Biochemist: The target is a galectin from Peltigera membranacea.

Target sequence: MASQWIFLEPTVSVPKLKSTSLDKPFAPGQSITFVSTSFDPIADTTVNLDSAGFYFTKDGDVLLSISIRRHQNLIIFNSRQGGTWGHEKLIDLQGVFPGPRAITHVTANATKYNIAFNNSSNIHTFTKVIQGDPTGVLHFESNSKPVFSDPVITAVIEN

Starting minibinder sequence: SLDITFEGEMGEVEEYLIDEYEEDGYLYEIFEIYVDIPSENFEDFLITLAEWGEENPNENIRFDIFVNAVRKVDEDGDPYVEVKYRVGRRIRLN

This is the structural model for those sequences.
């Protein structure tokens, strides 16, 4: 059974983290959609790191990271294995979420993740470099000025 | 019972209280919801659910809302989605 964050009580300066275990691995033929009612394009100038996004995880590795970096005007795709980040794929953030909503669609096939934002026909790809399929999803916000709404809906869709 | 209003077509909503507990002066209630949604309305339904979650922040808890969906086709050939999700709320006890 997937675990559900009902409450996250930060002690002092803990970033917002929400995670769940997937009922099934995120395998070819499945999709996940993240729905936010808002997107705040203005970076938090009071912190050194301003990021938010989604990790697709397995056994402590990040098989796909989608990271919004408002201060850099970038979306960054990456992976992490054994604590080491791989090669970044950089996407220009400008115009990706023109408003009011921020919806991220992720599908998997045998060799790649496909990522699309809102109603864009522009499909971004990230080649699978870590063996296996994600077993968990993690939403993070690394500062006190959120990028996305609270809550974000995570929809796991089977065909 | 949760008051989520969706203006589009959807099937009958089944709502189950699956957990209830007290902690730190609050009563926490977790519901599991089942509903069938015509495929054409699914994204609008997810948006409605997100808006509901955002509009209910005060004394109610904010949950991660995880939706499990299975795409299907009915007897007439019309596509729909079997939707299951969990939501919770907390109620101040005093």
């Amino acid at each position: 059974m997937a675990s559900q964050w009902i409450f996250l009580e930060p002690t002092v300066s803990v970033p917002k983290l929400k995670s769940t275990s997937l009922d099934k691995p995120f395998a070819p033929g499945q999709s996940i959609t993240f729905v936010s009612t808002s997107f705040d394009p203005i970076a938090d100038t009071t912190v050194n790191l301003d990021s938010a996004g989604f990790y697709f995880t397995k056994d402590g590795d990040v098989l796909l990271s989608i990271s919004i970096r408002r201060h850099q005007n970038l979306i960054i795709f990456n992976s992490r294995q054994g604590g080491t980040w791989g090669h970044e794929k950089l996407i220009d953030l400008q115009g990706v979420f023109p408003g009011p909503r921020a919806i991220t669609h992720v599908t998997a096939n045998a060799t790649k993740y496909n990522i699309a934002f809102n109603n864009s026909s522009n499909i971004h790809t990230f080649t699978k470099v870590i063996q296996g399929d994600p077993t968990g999803v993690l939403h993070f916000e690394s500062n006190s000025k959120p990028v996305f709404s609270d809550p974000v809906i995570t929809a796991v869709i089977e065909n | 019972s949760l008051d989520i209003t969706f203006e589009g077509e959807m099937g009958e909503v089944e709502e189950y209280l699956i957990d209830e507990y007290e902690e730190d002066g609050y009563l926490y209630e977790i519901f599991e919801i089942y509903v069938d949604i015509p495929s054409e309305n699914f994204e609008d339904f997810l948006i409605t659910l997100a808006e509901w979650g955002e509009e209910n922040p005060n004394e109610n808890i904010r949950f991660d809302i995880f939706v499990n969906a299975v795409r299907k086709v009915d007897e007439d050939g019309d596509p729909y989605v079997e939707v299951k999700y969990r939501v919770g709320r907390r109620i101040r006890l005093n």

However believable, the structures and binding effects discussed here are predictions, not measurements.

What happens with F to M at position 66 of the binder?

Structural biologist: F66, in strand 3, rests against target T20 and T154. Computed binding goes up, and this candidate becomes the template for further mutations. Methionine keeps the T20 contact while the pose shifts, bringing binder D64 against target W5 and F7, though some other contacts disappear. A flexible, nonpolar side chain may let the strand settle better than a rigid ring does.

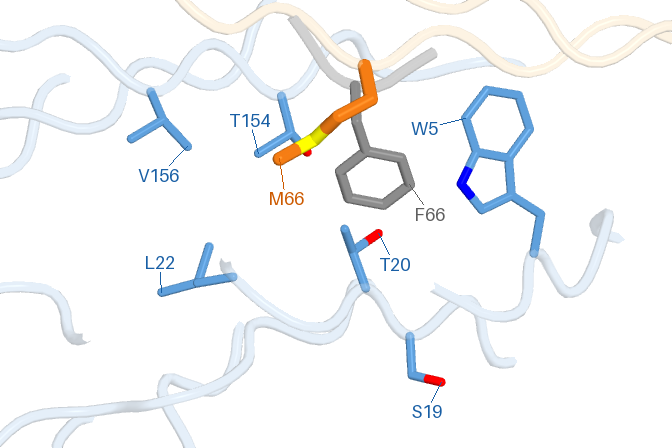
F to M at position 66 near target W5, T20 and T154, with the old side chain gray, the new one orange and target residues blue. In every panel, a dashed line is a polar contact in that particular model; a bond that most other predictions lack is treated as absent in the text.

Biochemist: What about N to D at position 68?

Structural biologist: This strand 3 asparagine only grazes target D23 and V156. The mutation is predicted to be tolerated, and the template stays as it is. Aspartate puts a negative charge near that of D23, but the position is probably too peripheral for the repulsion to matter much.

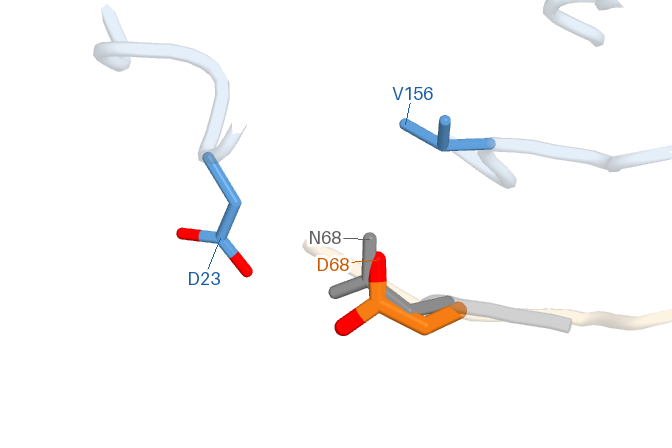
N to D at position 68, beside target D23 and V156.

Biochemist: And next door, V to M at position 67?

Structural biologist: V67 touches target A155 and forms backbone hydrogen bonds with T154 and V156, pairing strand 3 with a target strand. Computed binding goes down sharply. Methionine retains the A155 contact and the V156 bond, but the pose shifts and the T154 bond is lost. The longer side chain probably disturbs a pairing that compact, strand-favoring valine supports.

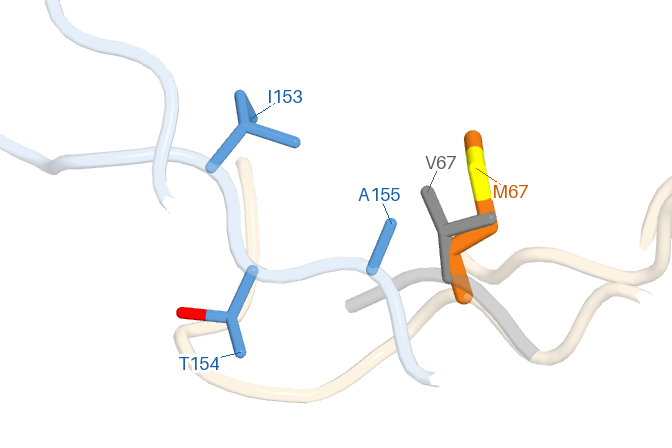
V to M at position 67, with target I153, T154 and A155.

Biochemist: How does L to Q at position 46 fare?

Structural biologist: L46 extends from helix 1 onto target V35 and A155. The mutation is predicted to weaken binding. Glutamine still meets V35 and adds a hydrogen bond to target T33, but loses A155. That bond apparently cannot repay the cost of placing a polar amide on a hydrophobic patch.

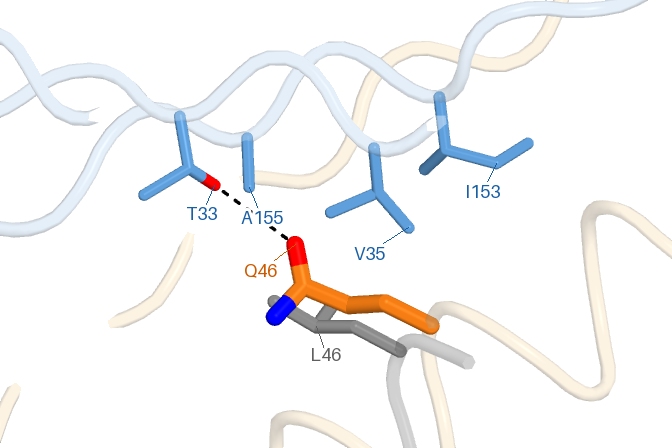
L to Q at position 46, near target T33, V35 and A155.

Biochemist: What does M to E at position 66 do?

Structural biologist: The template's methionine lies against target T20. With glutamate, computed binding goes down. The new side chain touches both T20 and target W5, so lost contact is not the explanation. More likely, partly burying a charge costs too much, as it must shed some surrounding water.

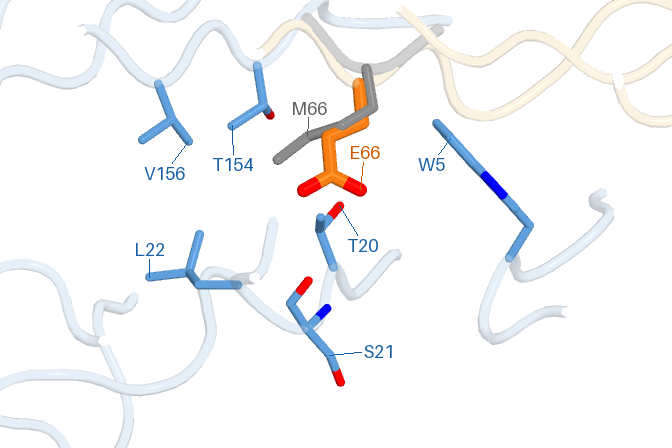
M to E at position 66, with target W5, T20 and T154.

Biochemist: And E to M at position 51?

Structural biologist: E51, in helix 1, contacts target T37 and forms a salt bridge with target R101. This change is predicted to impair binding. Methionine keeps the T37 contact but cannot form the bridge, and binder D64 loses its contacts with target W5 and F7. The site may prefer a polar side chain.

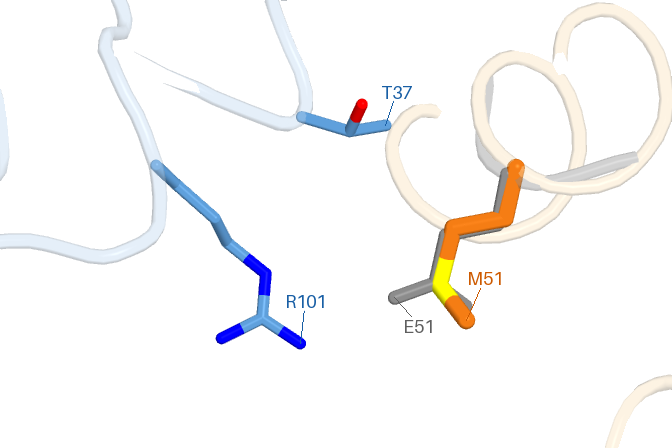
E to M at position 51, beside target T37 and R101.

Biochemist: What comes of P to Q at position 57?

Structural biologist: P57 sits in a loop and has no consistent contact with the target. The mutation is predicted to strengthen binding, so this candidate, which also carries M66, becomes the template. Glutamine makes a hydrogen bond to the backbone of target D150, and binder L49 regains contact with target I153. The amide supplies a donor that proline lacks, and removing the ring may also let the loop adjust.

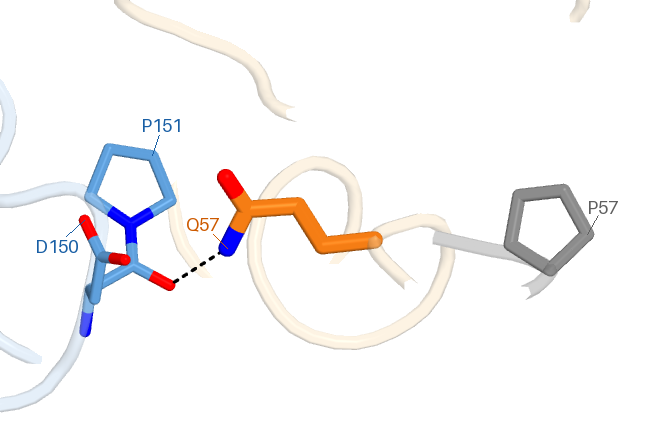
P to Q at position 57 near target D150 and P151, with the old binder overlaid on the new pose.

Biochemist: How about E to Q at position 51?

Structural biologist: In this template, E51 touches target T37 without the salt bridge to R101. Computed binding is essentially unchanged, so glutamate stays. Glutamine preserves the T37 contact. Taken with the methionine candidate, this suggests that polarity matters more here than charge.

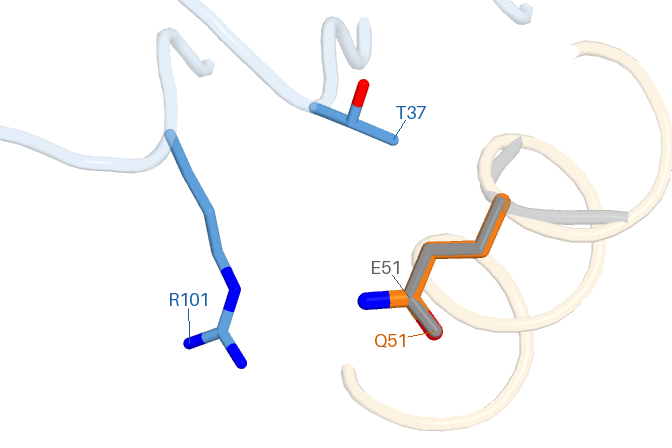
E to Q at position 51, with target T37 and R101.

Biochemist: What follows from A to L at position 69?

Structural biologist: A69 continues the strand 3 pairing through backbone hydrogen bonds to target V156 and E158. Leucine is predicted to be very damaging. It keeps both bonds and touches target I157, but binder F42 loses its own contact with I157, and binder R71 loses its backbone bond to E158. The added bulk seems to crowd out its neighbors.

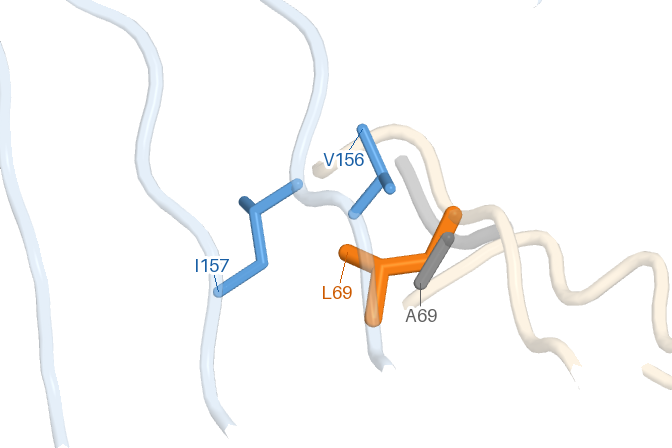
A to L at position 69, beside target V156 and I157.

Biochemist: And R to T at position 71?

Structural biologist: Farther along strand 3, R71 touches target I157 and N159, hydrogen-bonds to N159 and pairs with the backbone of E158. Computed binding holds steady, and the template keeps arginine. Threonine loses I157 but maintains the other interactions and adds a bond to the E158 backbone. The pairing probably matters more than side-chain length or charge.

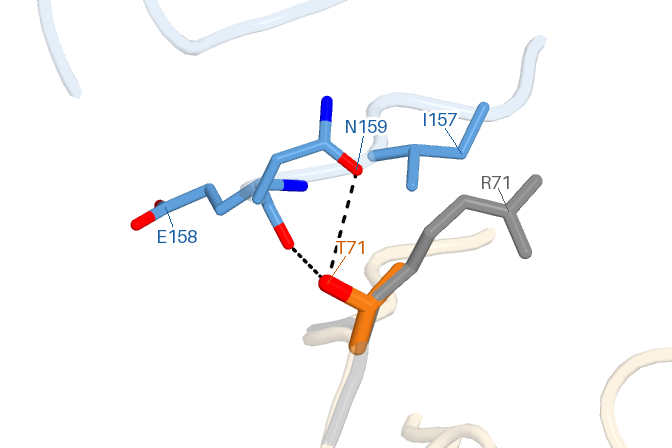
R to T at position 71, with target I157, E158 and N159.

Biochemist: What is the effect of E to P at position 43?

Structural biologist: E43, in helix 1, leans on target I103. Proline is predicted to be tolerated, though it is not carried forward. It makes no lasting contact with the target, which suggests that this residue's contact with I103 contributes little.

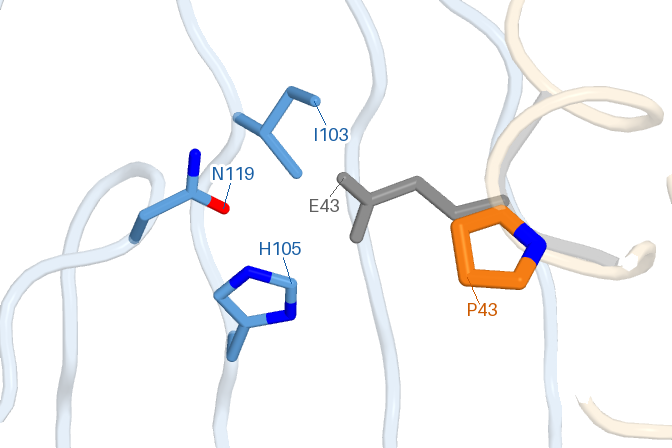
E to P at position 43, near target I103, H105 and N119.

Biochemist: How does L to S at position 46 compare with the template?

Structural biologist: The helix leucine covers target V35 and A155. Computed binding goes down with serine, which merely brushes target V35 and I153. Since both glutamine and serine fall short, this patch likely needs a sizable hydrophobic partner.

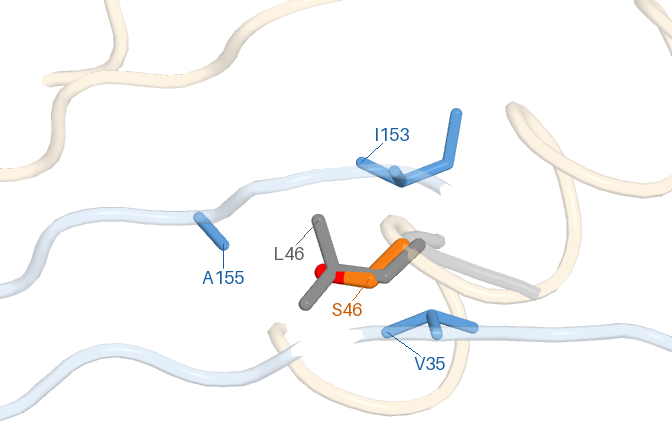
L to S at position 46, with target V35, I153 and A155.

Biochemist: What about I to A at position 30?

Structural biologist: I30, in strand 2, makes only glancing contact with target W5. Predicted binding stays about level, leaving the template unchanged. Alanine sits against W5 despite being smaller, but that contact apparently adds little.

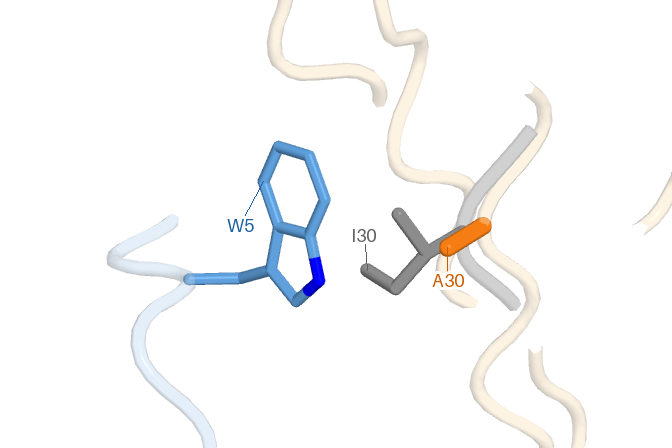
I to A at position 30, beside target W5.

Biochemist: And D to R at position 64?

Structural biologist: D64, in strand 3, contacts target W5, F7 and K18, forming a salt bridge with the lysine. The charge reversal is predicted to be tolerated, and aspartate stays in the template. Arginine keeps W5 and F7, hydrogen-bonds to the backbone of target L8 and forms a salt bridge with target D150. The new interactions may offset the lost one, or neither bridge may count for much.

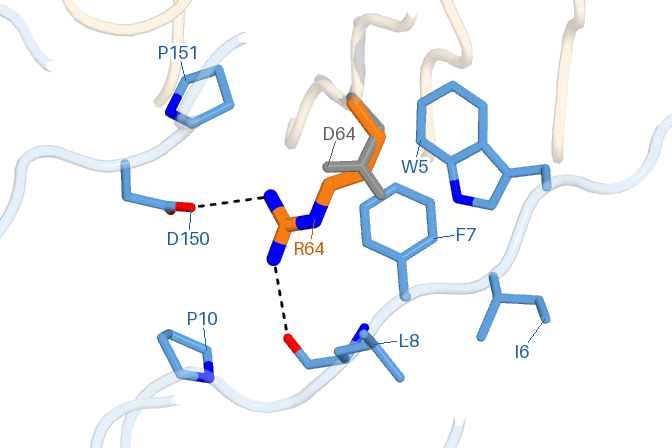
D to R at position 64, with target W5, F7, L8 and D150.

Biochemist: What does G to L at position 88 bring?

Structural biologist: G88, in strand 4, scarcely reaches target W5 and F7. There is no appreciable change in computed binding, so glycine remains. Leucine lies against both rings, while binder L49 loses contact with target I153. The gain and loss may cancel.

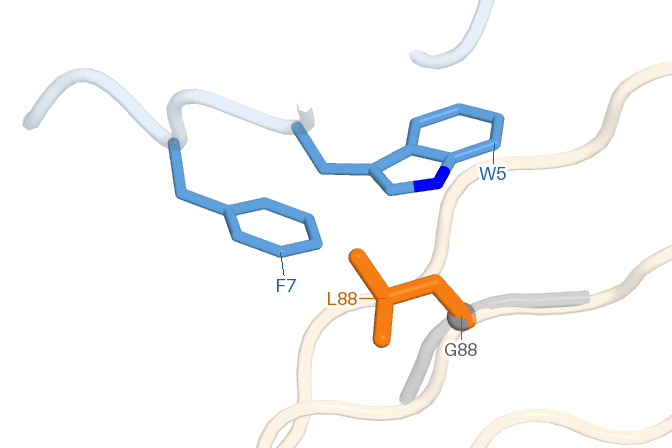
G to L at position 88, beside target W5 and F7.

Biochemist: How does A to Y at position 50 turn out?

Structural biologist: A50, in helix 1, sits against target I153. Tyrosine is predicted to impair binding severely. It touches target S36, T37, P151 and I153 and hydrogen-bonds to S149, yet binder E51 and E54 lose their interactions with T37, and binder L49 loses I153. The large ring probably wedges the helix out of its close fit.

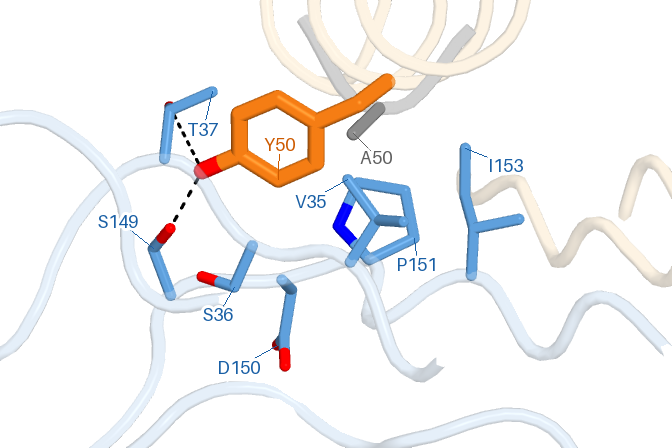
A to Y at position 50, among target S36, T37, S149, P151 and I153.

Biochemist: And D to S at position 64?

Structural biologist: Again, the aspartate lies against target W5 and F7 and forms a salt bridge with K18. Computed binding is about the same, and the template stands. Serine keeps the aromatic contacts without any bridge. With aspartate, arginine and serine faring alike, charge here appears dispensable.

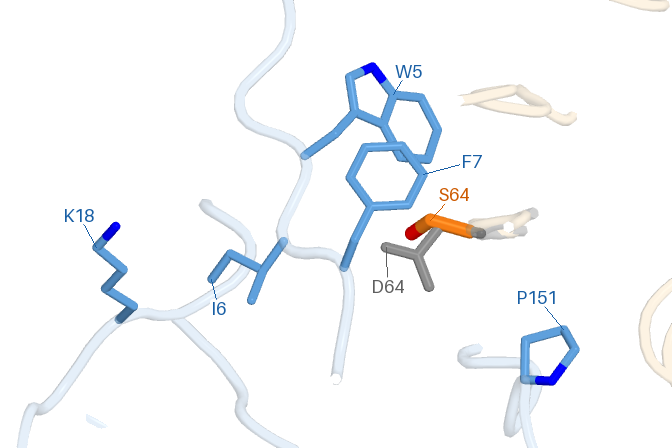
D to S at position 64, with target W5, F7 and K18.

Biochemist: Which design is best overall?

Structural biologist: It combines F to M at position 66 with P to Q at position 57. Its computed binding is far better than the starting design's, and its interface is predicted with confidence.

Final sequence: SLDITFEGEMGEVEEYLIDEYEEDGYLYEIFEIYVDIPSENFEDFLITLAEWGEENQNENIRFDIMVNAVRKVDEDGDPYVEVKYRVGRRIRLN

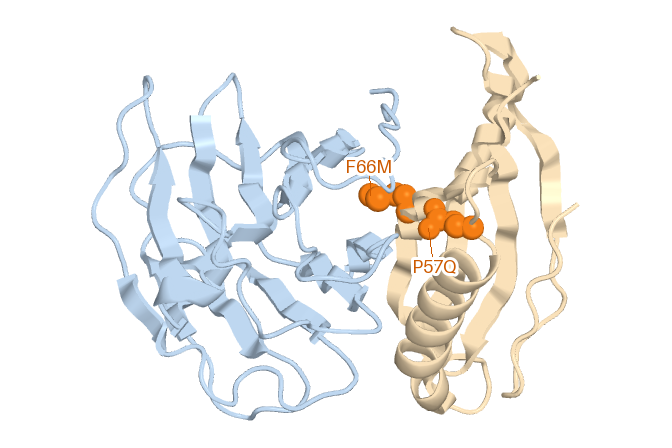
The whole final complex, with the target pale blue, the binder pale orange and side chains that differ from the start as orange spheres.

Biochemist: So what does this target want from a binder?

Structural biologist: The predictions favor a binder strand paired with target T154, V156 and E158 through the backbones of positions 67, 69 and 71. Compact side chains suit 67 and 69, valine and alanine respectively, while 71 accepts arginine or threonine. At 66, facing target T20, flexible, uncharged methionine is preferred over phenylalanine or glutamate.

Alongside that strand, they favor a helix with hydrophobic leucine at 46 over target V35 and A155, small alanine at 50 against target I153, and a polar residue at 51 near target T37. A loop glutamine at 57 can reach the backbone of target D150. Binder positions 30, 43, 64, 68 and 88 tolerate the substitutions tried.

The predictions argue against polar residues at 46, methionine at 51, negative charge at 66 and, above all, extra bulk at 50, 67 or 69, where a larger side chain appears to disrupt the contacts already in place.